# Design review of a nanobody against AlkB

The target was the alpha-ketoglutarate-dependent dioxygenase AlkB from Mycobacteriales, possibly a single domain of it. The site consisted mostly of loops, including the C-terminal tail of the sequence shown.

Target sequence: MKPSSSSSAGVPGLEVALDVISPELSARVRAHLMNEDRHHVSEIITDSERHLAPRLTSSYSDAPLSLDGMQRSLPWTDSLAQVRDVVARRFDAHFNYALANLYRDRADHTGWHCDKASLHEPGSKIAIVSFGATRSLEVRPLAGGVTSRFELIDSSVALMDLNMQQTHEHRIPPERRETNSRLSITLREIIILPKYLNHSDQPSS

Starting nanobody (VHH, 112 residues): EVQLVESGGGLVQAGGSLRLSCVASGITIRRKYMAWYRQPPGNERDWVATIYRSLIDYADSVKGRFTVSRDNAKNTLYLQMNSLEPEDTATYYCWDYPHKIWGQGTLVTVSS

Structure prediction before any mutation:
């Protein structure tokens, strides 16, 4: 299979590729996961205080995990396993974890941050797979400089390496105009430790 | 269709040993998260042991006495239970995380 189009992003360690996910697979993911009932409100910690994240989340993984501030992860759905495998093949990568973020409307967002490189297998990639409405990814150097902006359209992948997480921060800002919902699936290869395992036999209801 | 079938349960004297088997069909268990749970009479189901790739973990109550393993060629998960105590009396279930599927269970009774 020929790779879909991609371009240099001008940010070291960032690649943006279009049309990575087929229309049929995108439709299956959206039919299943654009539903708010599939996701939950998560907490974030700022200055030792807990706040509600301005978006809905769910997580999927090879093992039942409870990471800090997240609900217990679920097994891959059929459609998400296909997304994982398509992206892994396209970028010669491996993934064992996915965080779904549902941006319900223009006000939902993700603030400036770096992903925690220490959670990830060394040398692994972070893939942001986008579905639904277009949102902007903003990226800026930690050392200061120009903020770069990338459009995350349906079926695209923004691929980041771990070095980028040490040099740049990124965000998904609120939109000025009304927008339809966006789902992102952020694929990772995390270091799974026994302390992260949640051995409960009870399914999430 | 995915099915898990446990076997190897029975009546055993305290201090004895049993080996439980869980044969999987309709899936391949290689590298997957699989677990053993047990349900003592009149109690909730408790986690016993987990295997995922090379990671193995045990409940504190069974560490040193129980060993989980799998045979990929036979698509079978095992639980070797040594130094059994009456408190180990329970129905033992294997659990497949990817599909959230339970077996029907196998009863282990440990007499004093």
């Amino acid at each position: 299979m020929k790779p879909s189009s991609s371009s240099s992003a001008g940010v070291p360690g960032l690649e943006v590729a279009l049309d990575v996910i087929s229309p049929e697979l995108s439709a299956r993911v959206r039919a299943h996961l654009m539903n708010e009932d599939r996701h939950h409100v998560s907490e974030i910690i700022t200055d030792s205080e807990r706040h509600l994240a301005p978006r809905l989340t769910s997580s999927y993984s090879d093992a039942p995990l409870s990471l800090d501030g997240m609900q217990r992860s679920l097994p891959w759905t059929d459609s998400l396993a296909q997304v994982r495998d398509v992206v892994a093949r396209r970028f010669d990568a491996h993934f064992n974890y996915a965080l779904a973020n549902l941006y319900r409307d223009r006000a939902d967002h993700t603030g400036w941050h770096c992903d925690k490189a220490s959670l990830h297998e060394p040398g692994s990639k972070i893939a942001i797979v986008s579905f639904g409405a277009t949102r902007s990814l903003e990226v800026r150097p930690l050392a200061g400089g120009v903020t770069s902006r990338f459009e995350l359209i349906d079926s695209s992948v923004a691929l980041m390496d771990l070095n980028m997480q040490q040099t740049h921060e990124h965000r998904i800002p609120p939109e000025r105009r009304e927008t339809n919902s966006r789902l992102s699936i952020t694929l990772r290869e995390i270091i799974i430790l026994p302390k992260y395992l949640n051995h409960s036999d009870q399914p999430s209801s | 269709e995915v099915q898990l079938v446990e076997s190897g349960g029975g009546l055993v004297q305290a201090g004895g040993s049993l080996r439980l088997s869980c044969v999987a069909s309709g899936i391949t268990i290689r590298r997957k998260y699989m677990a053993w749970y047990r349900q003592p009479p009149g109690n909730e189901r408790d986690w016993v042991a987990t295997i995922y790739r090379s990671l193995i973990d045990y409940a504190d109550s069974v560490k040193g006495r129980f060993t989980v393993s799998r045979d990929n060629a036979k698509n079978t998960l095992y639980l070797q239970m040594n130094s059994l105590e009456p408190e180990d009396t329970a129905t033992y279930y294997c659990w497949d995380y990817p599909h959230k599927i339970w077996g029907q269970g196998t009863l282990v009774t440990v007499s004093s």

All structures and binding effects here were computed and would need confirming by experiment. Numbering is sequential along each chain and follows no antibody scheme. Each mutant was made from, and compared with, the best nanobody so far, called the incumbent.

## CDR1 and CDR2 around target Asp62 and His199

The first mutant combined Tyr33 to Gly with Tyr52 to Asp, and next to the starting design it was predicted to bind far worse. In CDR1, Tyr33 had rested against target Ala63, Pro64 and Leu197 and hydrogen-bonded to His199. In CDR2, Tyr52 had touched target Ile192 and hydrogen-bonded to Asp62. With both rings gone, no reliable pose emerged, and neither mutation could be blamed separately.

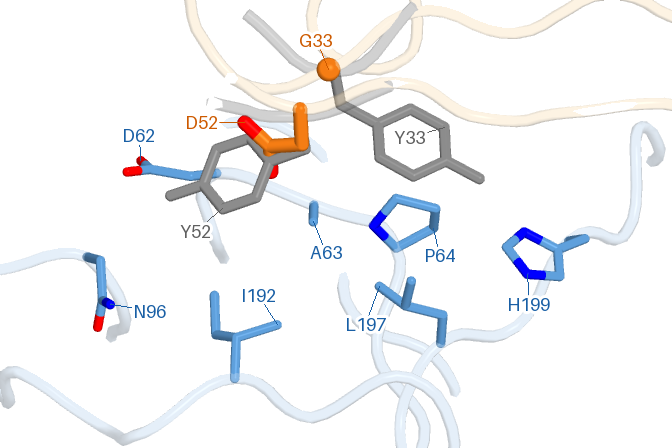
Tyr33 to Gly and Tyr52 to Asp are overlaid on the earlier pose near target Asp62, Pro64 and His199, with old side chains gray, new ones orange and target residues blue. The close-ups each come from a single predicted structure, whose polar contacts are dashed; the description keeps to bonds found in a majority of the models.

Met34 to Ile with Thr50 to Ala was predicted to favor complex formation, and this mutant became the incumbent. Binder position 34 made no lasting target contact before or after. Thr50 in CDR2 had hydrogen-bonded to target His199, which alanine only grazed. Binder Asp57 now leaned on that histidine, binder Glu44 hydrogen-bonded to target Gln202, and binder Tyr37 traded its bond to the His199 backbone for contact with target Pro203. The smaller side chain may have let the tail settle differently, but neither mutation was tested alone.

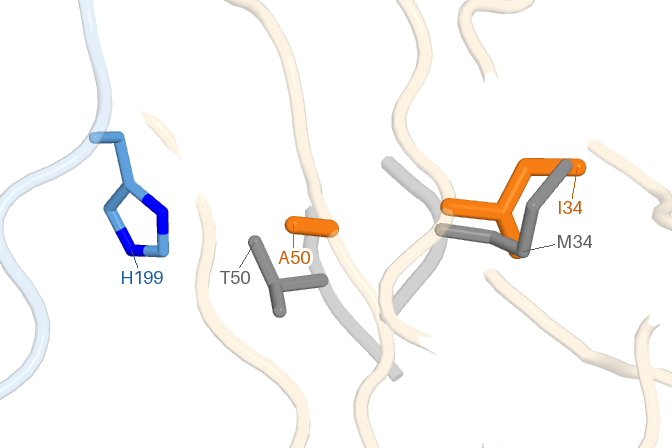
Met34 to Ile and Thr50 to Ala are shown with target His199.

The Tyr52 to Asn mutant was compared with the incumbent, and its computed binding was far worse. The tyrosine had lain across target Asp62, Ala63 and Ile192, and the mutant could not be placed with confidence. A short polar amide probably could not cover that partly nonpolar surface.

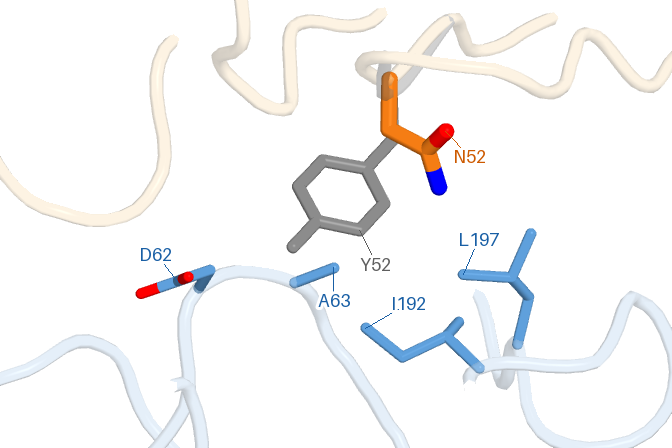
Tyr52 to Asn is overlaid on the earlier pose beside target Asp62, Ala63 and Ile192.

After Tyr33 to Asn and Tyr97 to Val, the modelled interface was far less stable. Tyr97 in CDR3 had contacted target Asp62, Ala63, Pro64, Leu74 and Pro75, with hydrogen bonds to the backbone of Ala63, Ser73 and Leu74. The mutant had no dependable pose, plausibly because target Ala63 and Pro64 lost two covering rings at once.

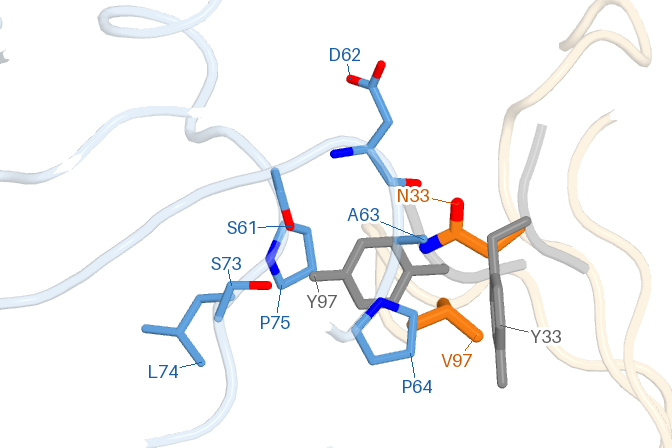
Tyr33 to Asn and Tyr97 to Val are overlaid on the earlier pose near target Ala63, Pro64 and Ser73 to Pro75.

Ala50 to Gly was classed as reducing predicted affinity. The light touch on target His199 disappeared, binder Tyr33 lost its hold on that histidine, and binder Glu44 lost its bond to target Gln202. Binder Lys32 gained a salt bridge to target Asp62 but also approached the like-charged target Arg84. The alanine methyl may have helped seat the histidine or steady CDR2, and it was retained.

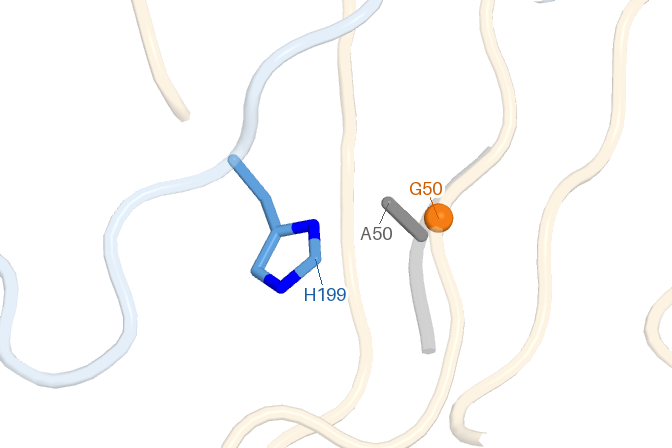
Ala50 to Gly is shown beside target His199.

Next to the incumbent, the Tyr33 to Asp mutant was expected to bind far worse. The ring had linked target Ala63 and Pro64 with His199, and no convincing complex formed without it. Lost packing was the likely cause, perhaps aggravated by a negative charge near target Asp62.

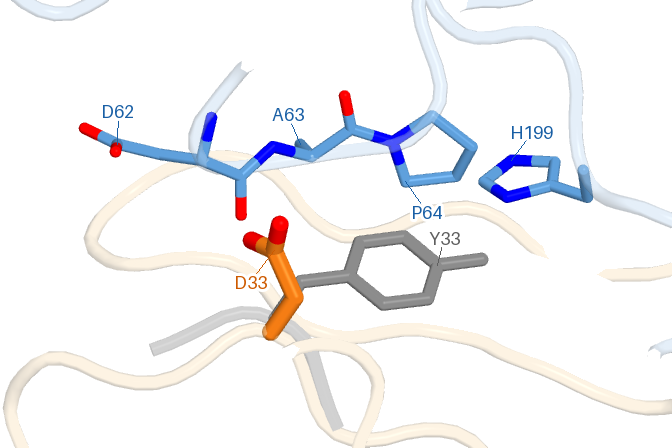
Tyr33 to Asp is overlaid on the earlier pose among target Asp62, Ala63, Pro64 and His199.

## CDR3 and CDR1 along target Pro75 and Pro64

Lys100 to Gln likely favored complex formation, by the prediction, and was carried forward. In CDR3, the lysine had touched target Pro75 and Ser205, whereas glutamine kept only Pro75. Binder Tyr37 regained its bond to the target His199 backbone, while contacts with target Gln202 and Pro203 were lost. A neutral side chain may be easier to lay against proline, but the contacts did not clearly explain the gain.

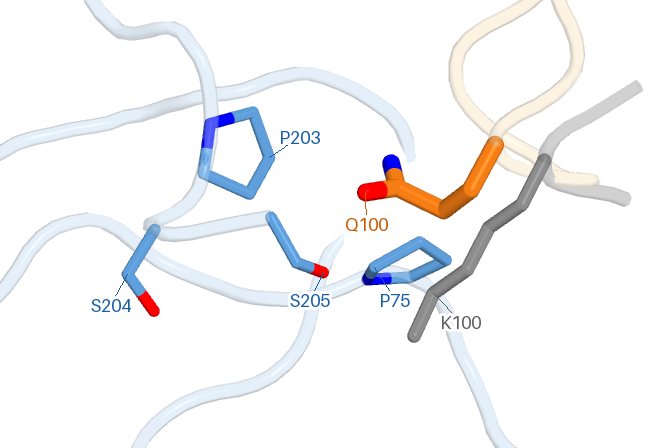
Lys100 to Gln is shown with target Pro75 and Pro203 to Ser205.

When Tyr33 to Ile was set against the new incumbent, its predicted binding was far worse. No trustworthy pose replaced the tyrosine's contacts with target Ala63, Pro64 and His199. Hydrophobicity alone seemed insufficient, since isoleucine lacks both the flat ring and the hydroxyl.

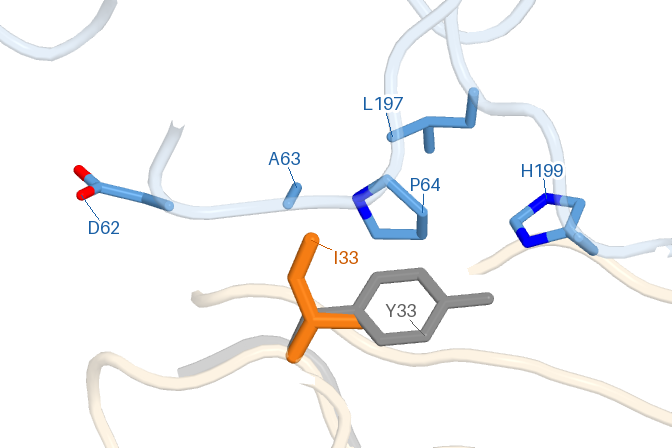
Tyr33 to Ile is overlaid on the earlier pose near target Ala63, Pro64 and His199.

The modelled interface after Pro98 to Leu was plausibly more stable, and this mutant became the incumbent. The CDR3 proline had only brushed target Pro75, while leucine reached target Asp62. Binder Leu55 gained contact with target Leu197, and binder Tyr37 and Trp95 with target Pro203, although Tyr37 gave up its bond to the His199 backbone. Longer reach or a freer CDR3 backbone could account for the improvement.

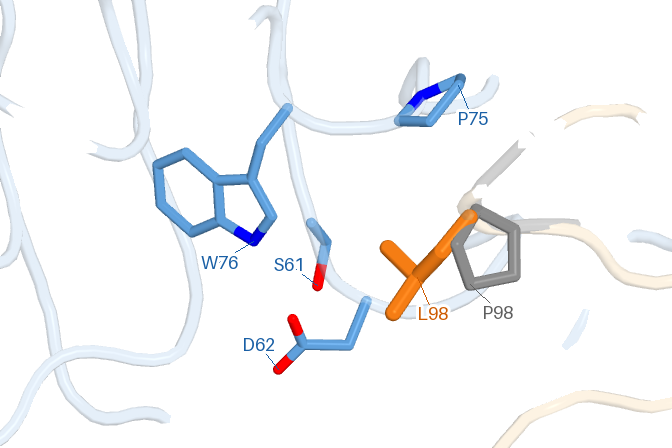
Pro98 to Leu is shown with target Ser61, Asp62, Pro75 and Trp76.

## Side chains facing the target loop from Ser61 to Pro64

Tyr52 to Phe was predicted to be affinity-neutral, so the incumbent stayed. Phenylalanine covered target Asp62, Ala63 and Ile192 just as tyrosine had, suggesting that the hydroxyl was dispensable here.

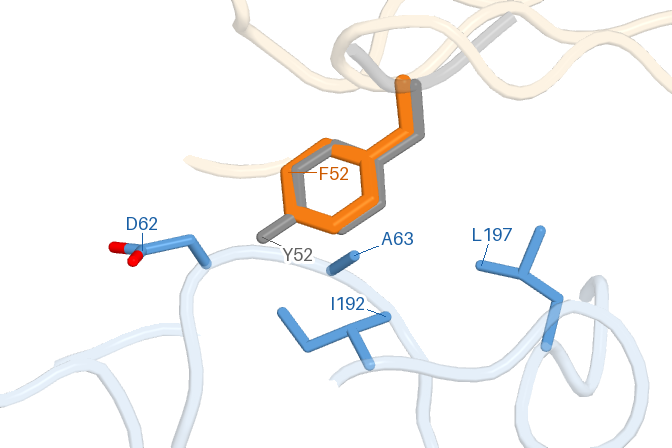
Tyr52 to Phe is shown against target Asp62, Ala63 and Ile192.

Next to the incumbent, a mutant with Tyr33 to Met and Gln100 to Tyr was predicted to bind far worse. Methionine kept contact with target Ala63 and Pro64 but not His199, and binder Asp57 also stopped packing against that histidine. The new Tyr100 touched target Pro75 as glutamine had. The loosened hold on the histidine was a plausible cause, though the mutations were not separated.

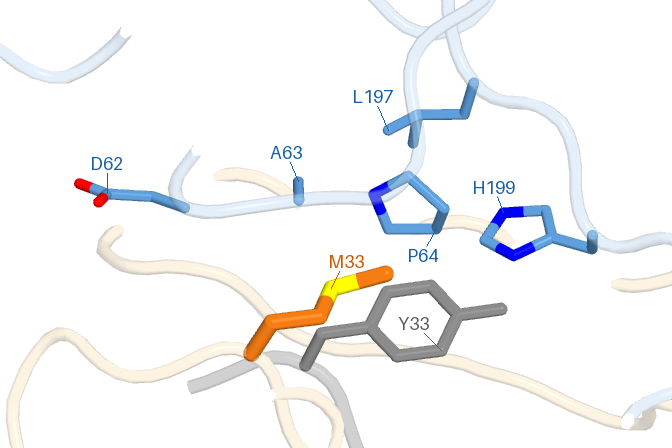
Tyr33 to Met is shown with target Ala63, Pro64 and His199.

Leu98 to Ile likely left computed complex formation unaffected, and leucine was kept. Both isomers lay against target Asp62, so the branching of the side chain appeared to matter little.

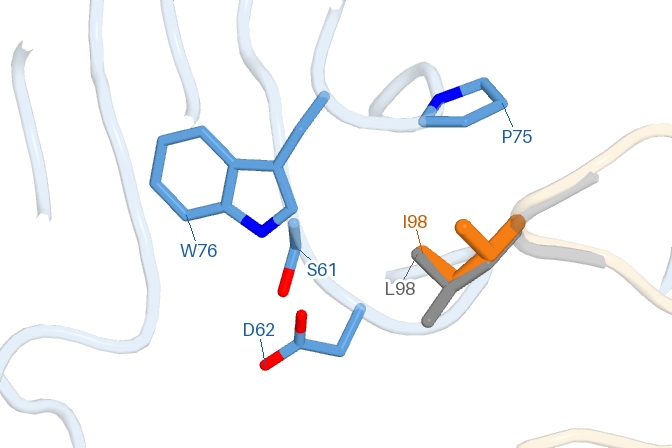
Leu98 to Ile is shown near target Asp62, Pro75 and Trp76.

Tyr97 to Trp with Leu98 to Ala was weighed against the incumbent, and its predicted binding was worse. Tryptophan spread over target Ser61 to Pro64 and Ser73 to Pro75 but made none of the tyrosine's backbone hydrogen bonds. Alanine lost target Asp62 and only skimmed Pro75. Broader ring contact apparently did not offset these losses, either of which could have mattered.

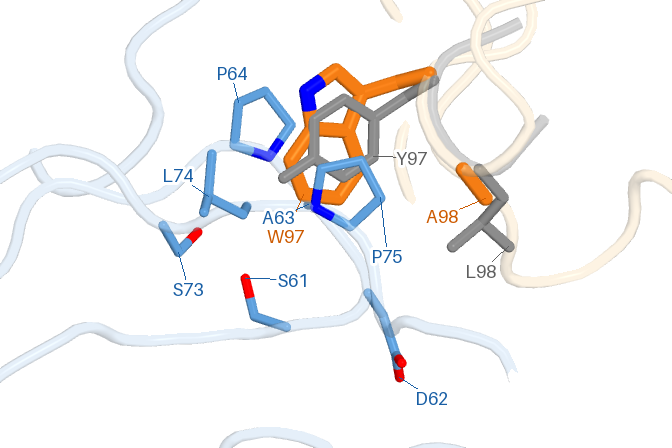
Tyr97 to Trp and Leu98 to Ala are shown with target Ser61 to Pro64 and Ser73 to Pro75.

After Tyr52 to Val, the modelled interface was plausibly less stable. Valine still touched target Ile192 but no longer Asp62 or Ala63. Elsewhere, contacts with target Leu74 and Pro203 were lost, while binder Tyr37 picked up target Asp201. A small nonpolar side chain seemed to do only part of the ring's job.

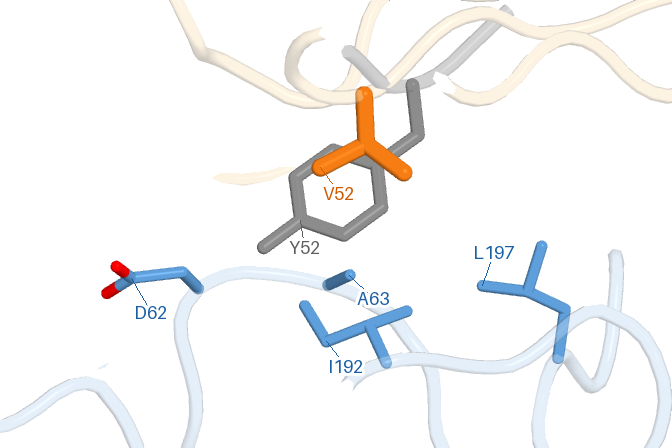
Tyr52 to Val is shown beside target Asp62, Ala63 and Ile192.

## CDR1 between the target loop and tail

Tyr33 to Lys was classed as sharply reducing predicted affinity. The mutant found no reliable pose, probably because a flexible, charged chain could not replace the ring between target Pro64 and His199.

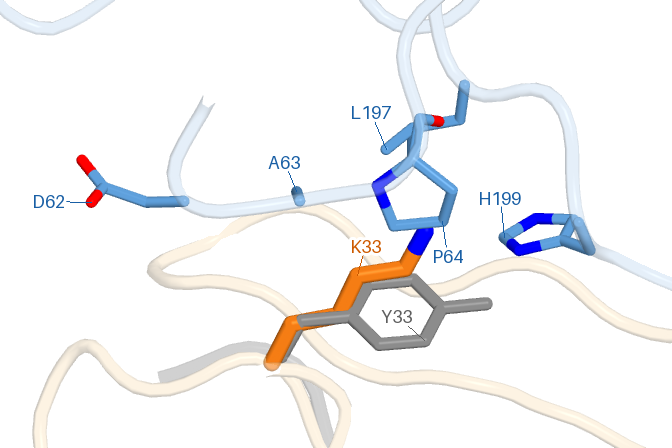
Tyr33 to Lys is overlaid on the earlier pose near target Asp62, Pro64 and His199.

Relative to the incumbent, Tyr33 to Trp with Leu98 to Tyr gave far worse expected binding. Tryptophan touched target Ala63, Pro64, Leu197 and His199 but lacked the tyrosine's hydrogen bond to the histidine, and binder residue 98 moved from target Asp62 to Trp76. New hydrogen bonds formed elsewhere to target His199 and Asp62, while binder Tyr37 lost target Ser200 and Pro203. The added bulk may have shifted the fit, but neither mutation could be singled out.

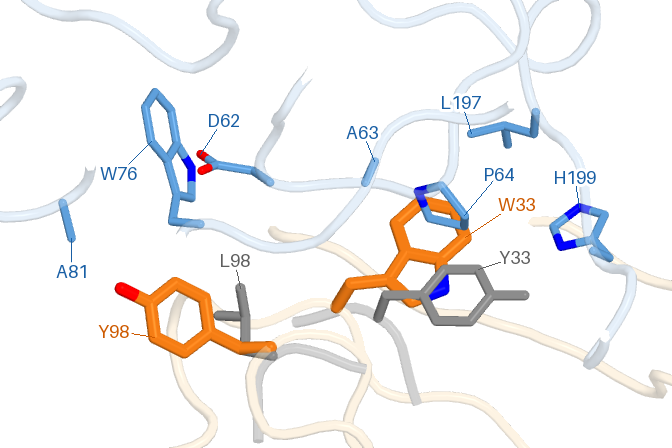
Tyr33 to Trp and Leu98 to Tyr are shown with target Asp62, Pro64, Trp76 and His199.

Tyr33 to Gln was predicted to strongly disfavor complex formation. The mutant's placement on the target was uncertain. Glutamine can form hydrogen bonds, but presumably could not reproduce the ring's packing against target Ala63, Pro64 and His199.

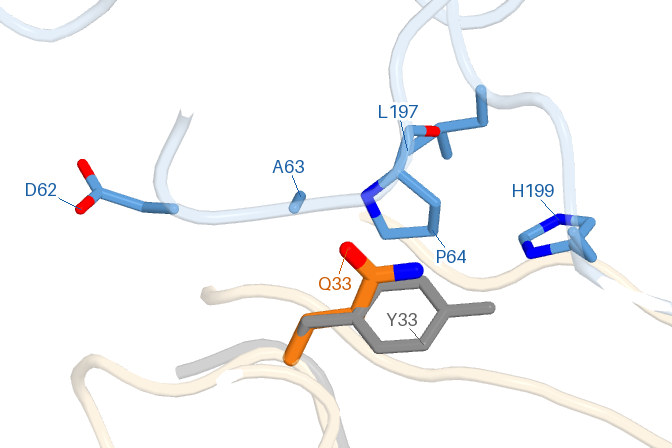
Tyr33 to Gln is overlaid on the earlier pose beside target Ala63, Pro64 and His199.

Tyr33 to Asn, this time alone, was judged far worse than the incumbent in computed binding. No dependable pose emerged even with binder Tyr97 intact. The amide was probably too short to span target Pro64 and His199.

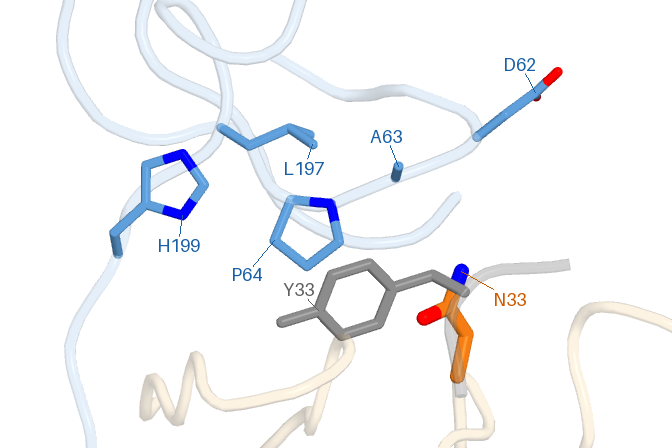
Tyr33 to Asn is shown with target Ala63, Pro64 and His199.

## The whole interface

The best design carried Met34 to Ile, Thr50 to Ala, Pro98 to Leu and Lys100 to Gln. It was predicted to bind far better than the starting nanobody, and its interface was modelled with confidence.

Final nanobody: EVQLVESGGGLVQAGGSLRLSCVASGITIRRKYIAWYRQPPGNERDWVAAIYRSLIDYADSVKGRFTVSRDNAKNTLYLQMNSLEPEDTATYYCWDYLHQIWGQGTLVTVSS

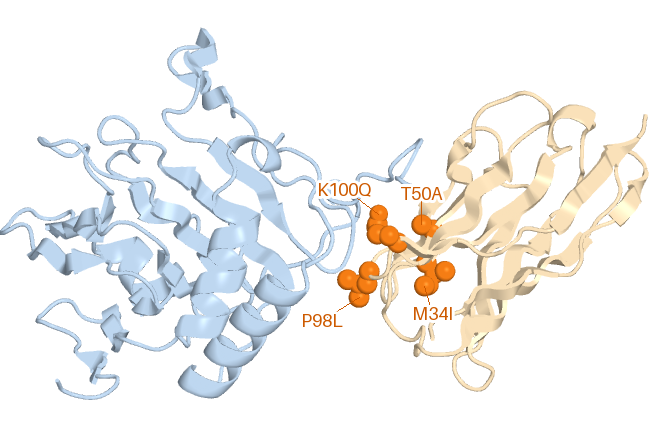
The final complex is shown with the target pale blue, the binder pale orange and side chains that differ from the start as orange spheres.

The predictions favored a binder with aromatic rings at positions 33, 52 and 97, gathered around target Asp62 to Pro64. Position 33 preferred tyrosine, which joined that loop to target His199. Position 52 accepted tyrosine or phenylalanine. Tyrosine at 97 supplied hydrogen bonds to the target backbone, although it was only ever replaced alongside another mutation. Binder Tyr37, Glu44, Trp47, Leu55, Asp57, Trp95 and Trp102 held the target's C-terminal stretch and were never varied.

Around this core, the predictions favored leucine or isoleucine at binder position 98, glutamine over lysine at 100, and alanine at 50 together with isoleucine at 34. They argued against glycine at 50, short side chains at 52, and every mutant that replaced Tyr33 or Tyr97.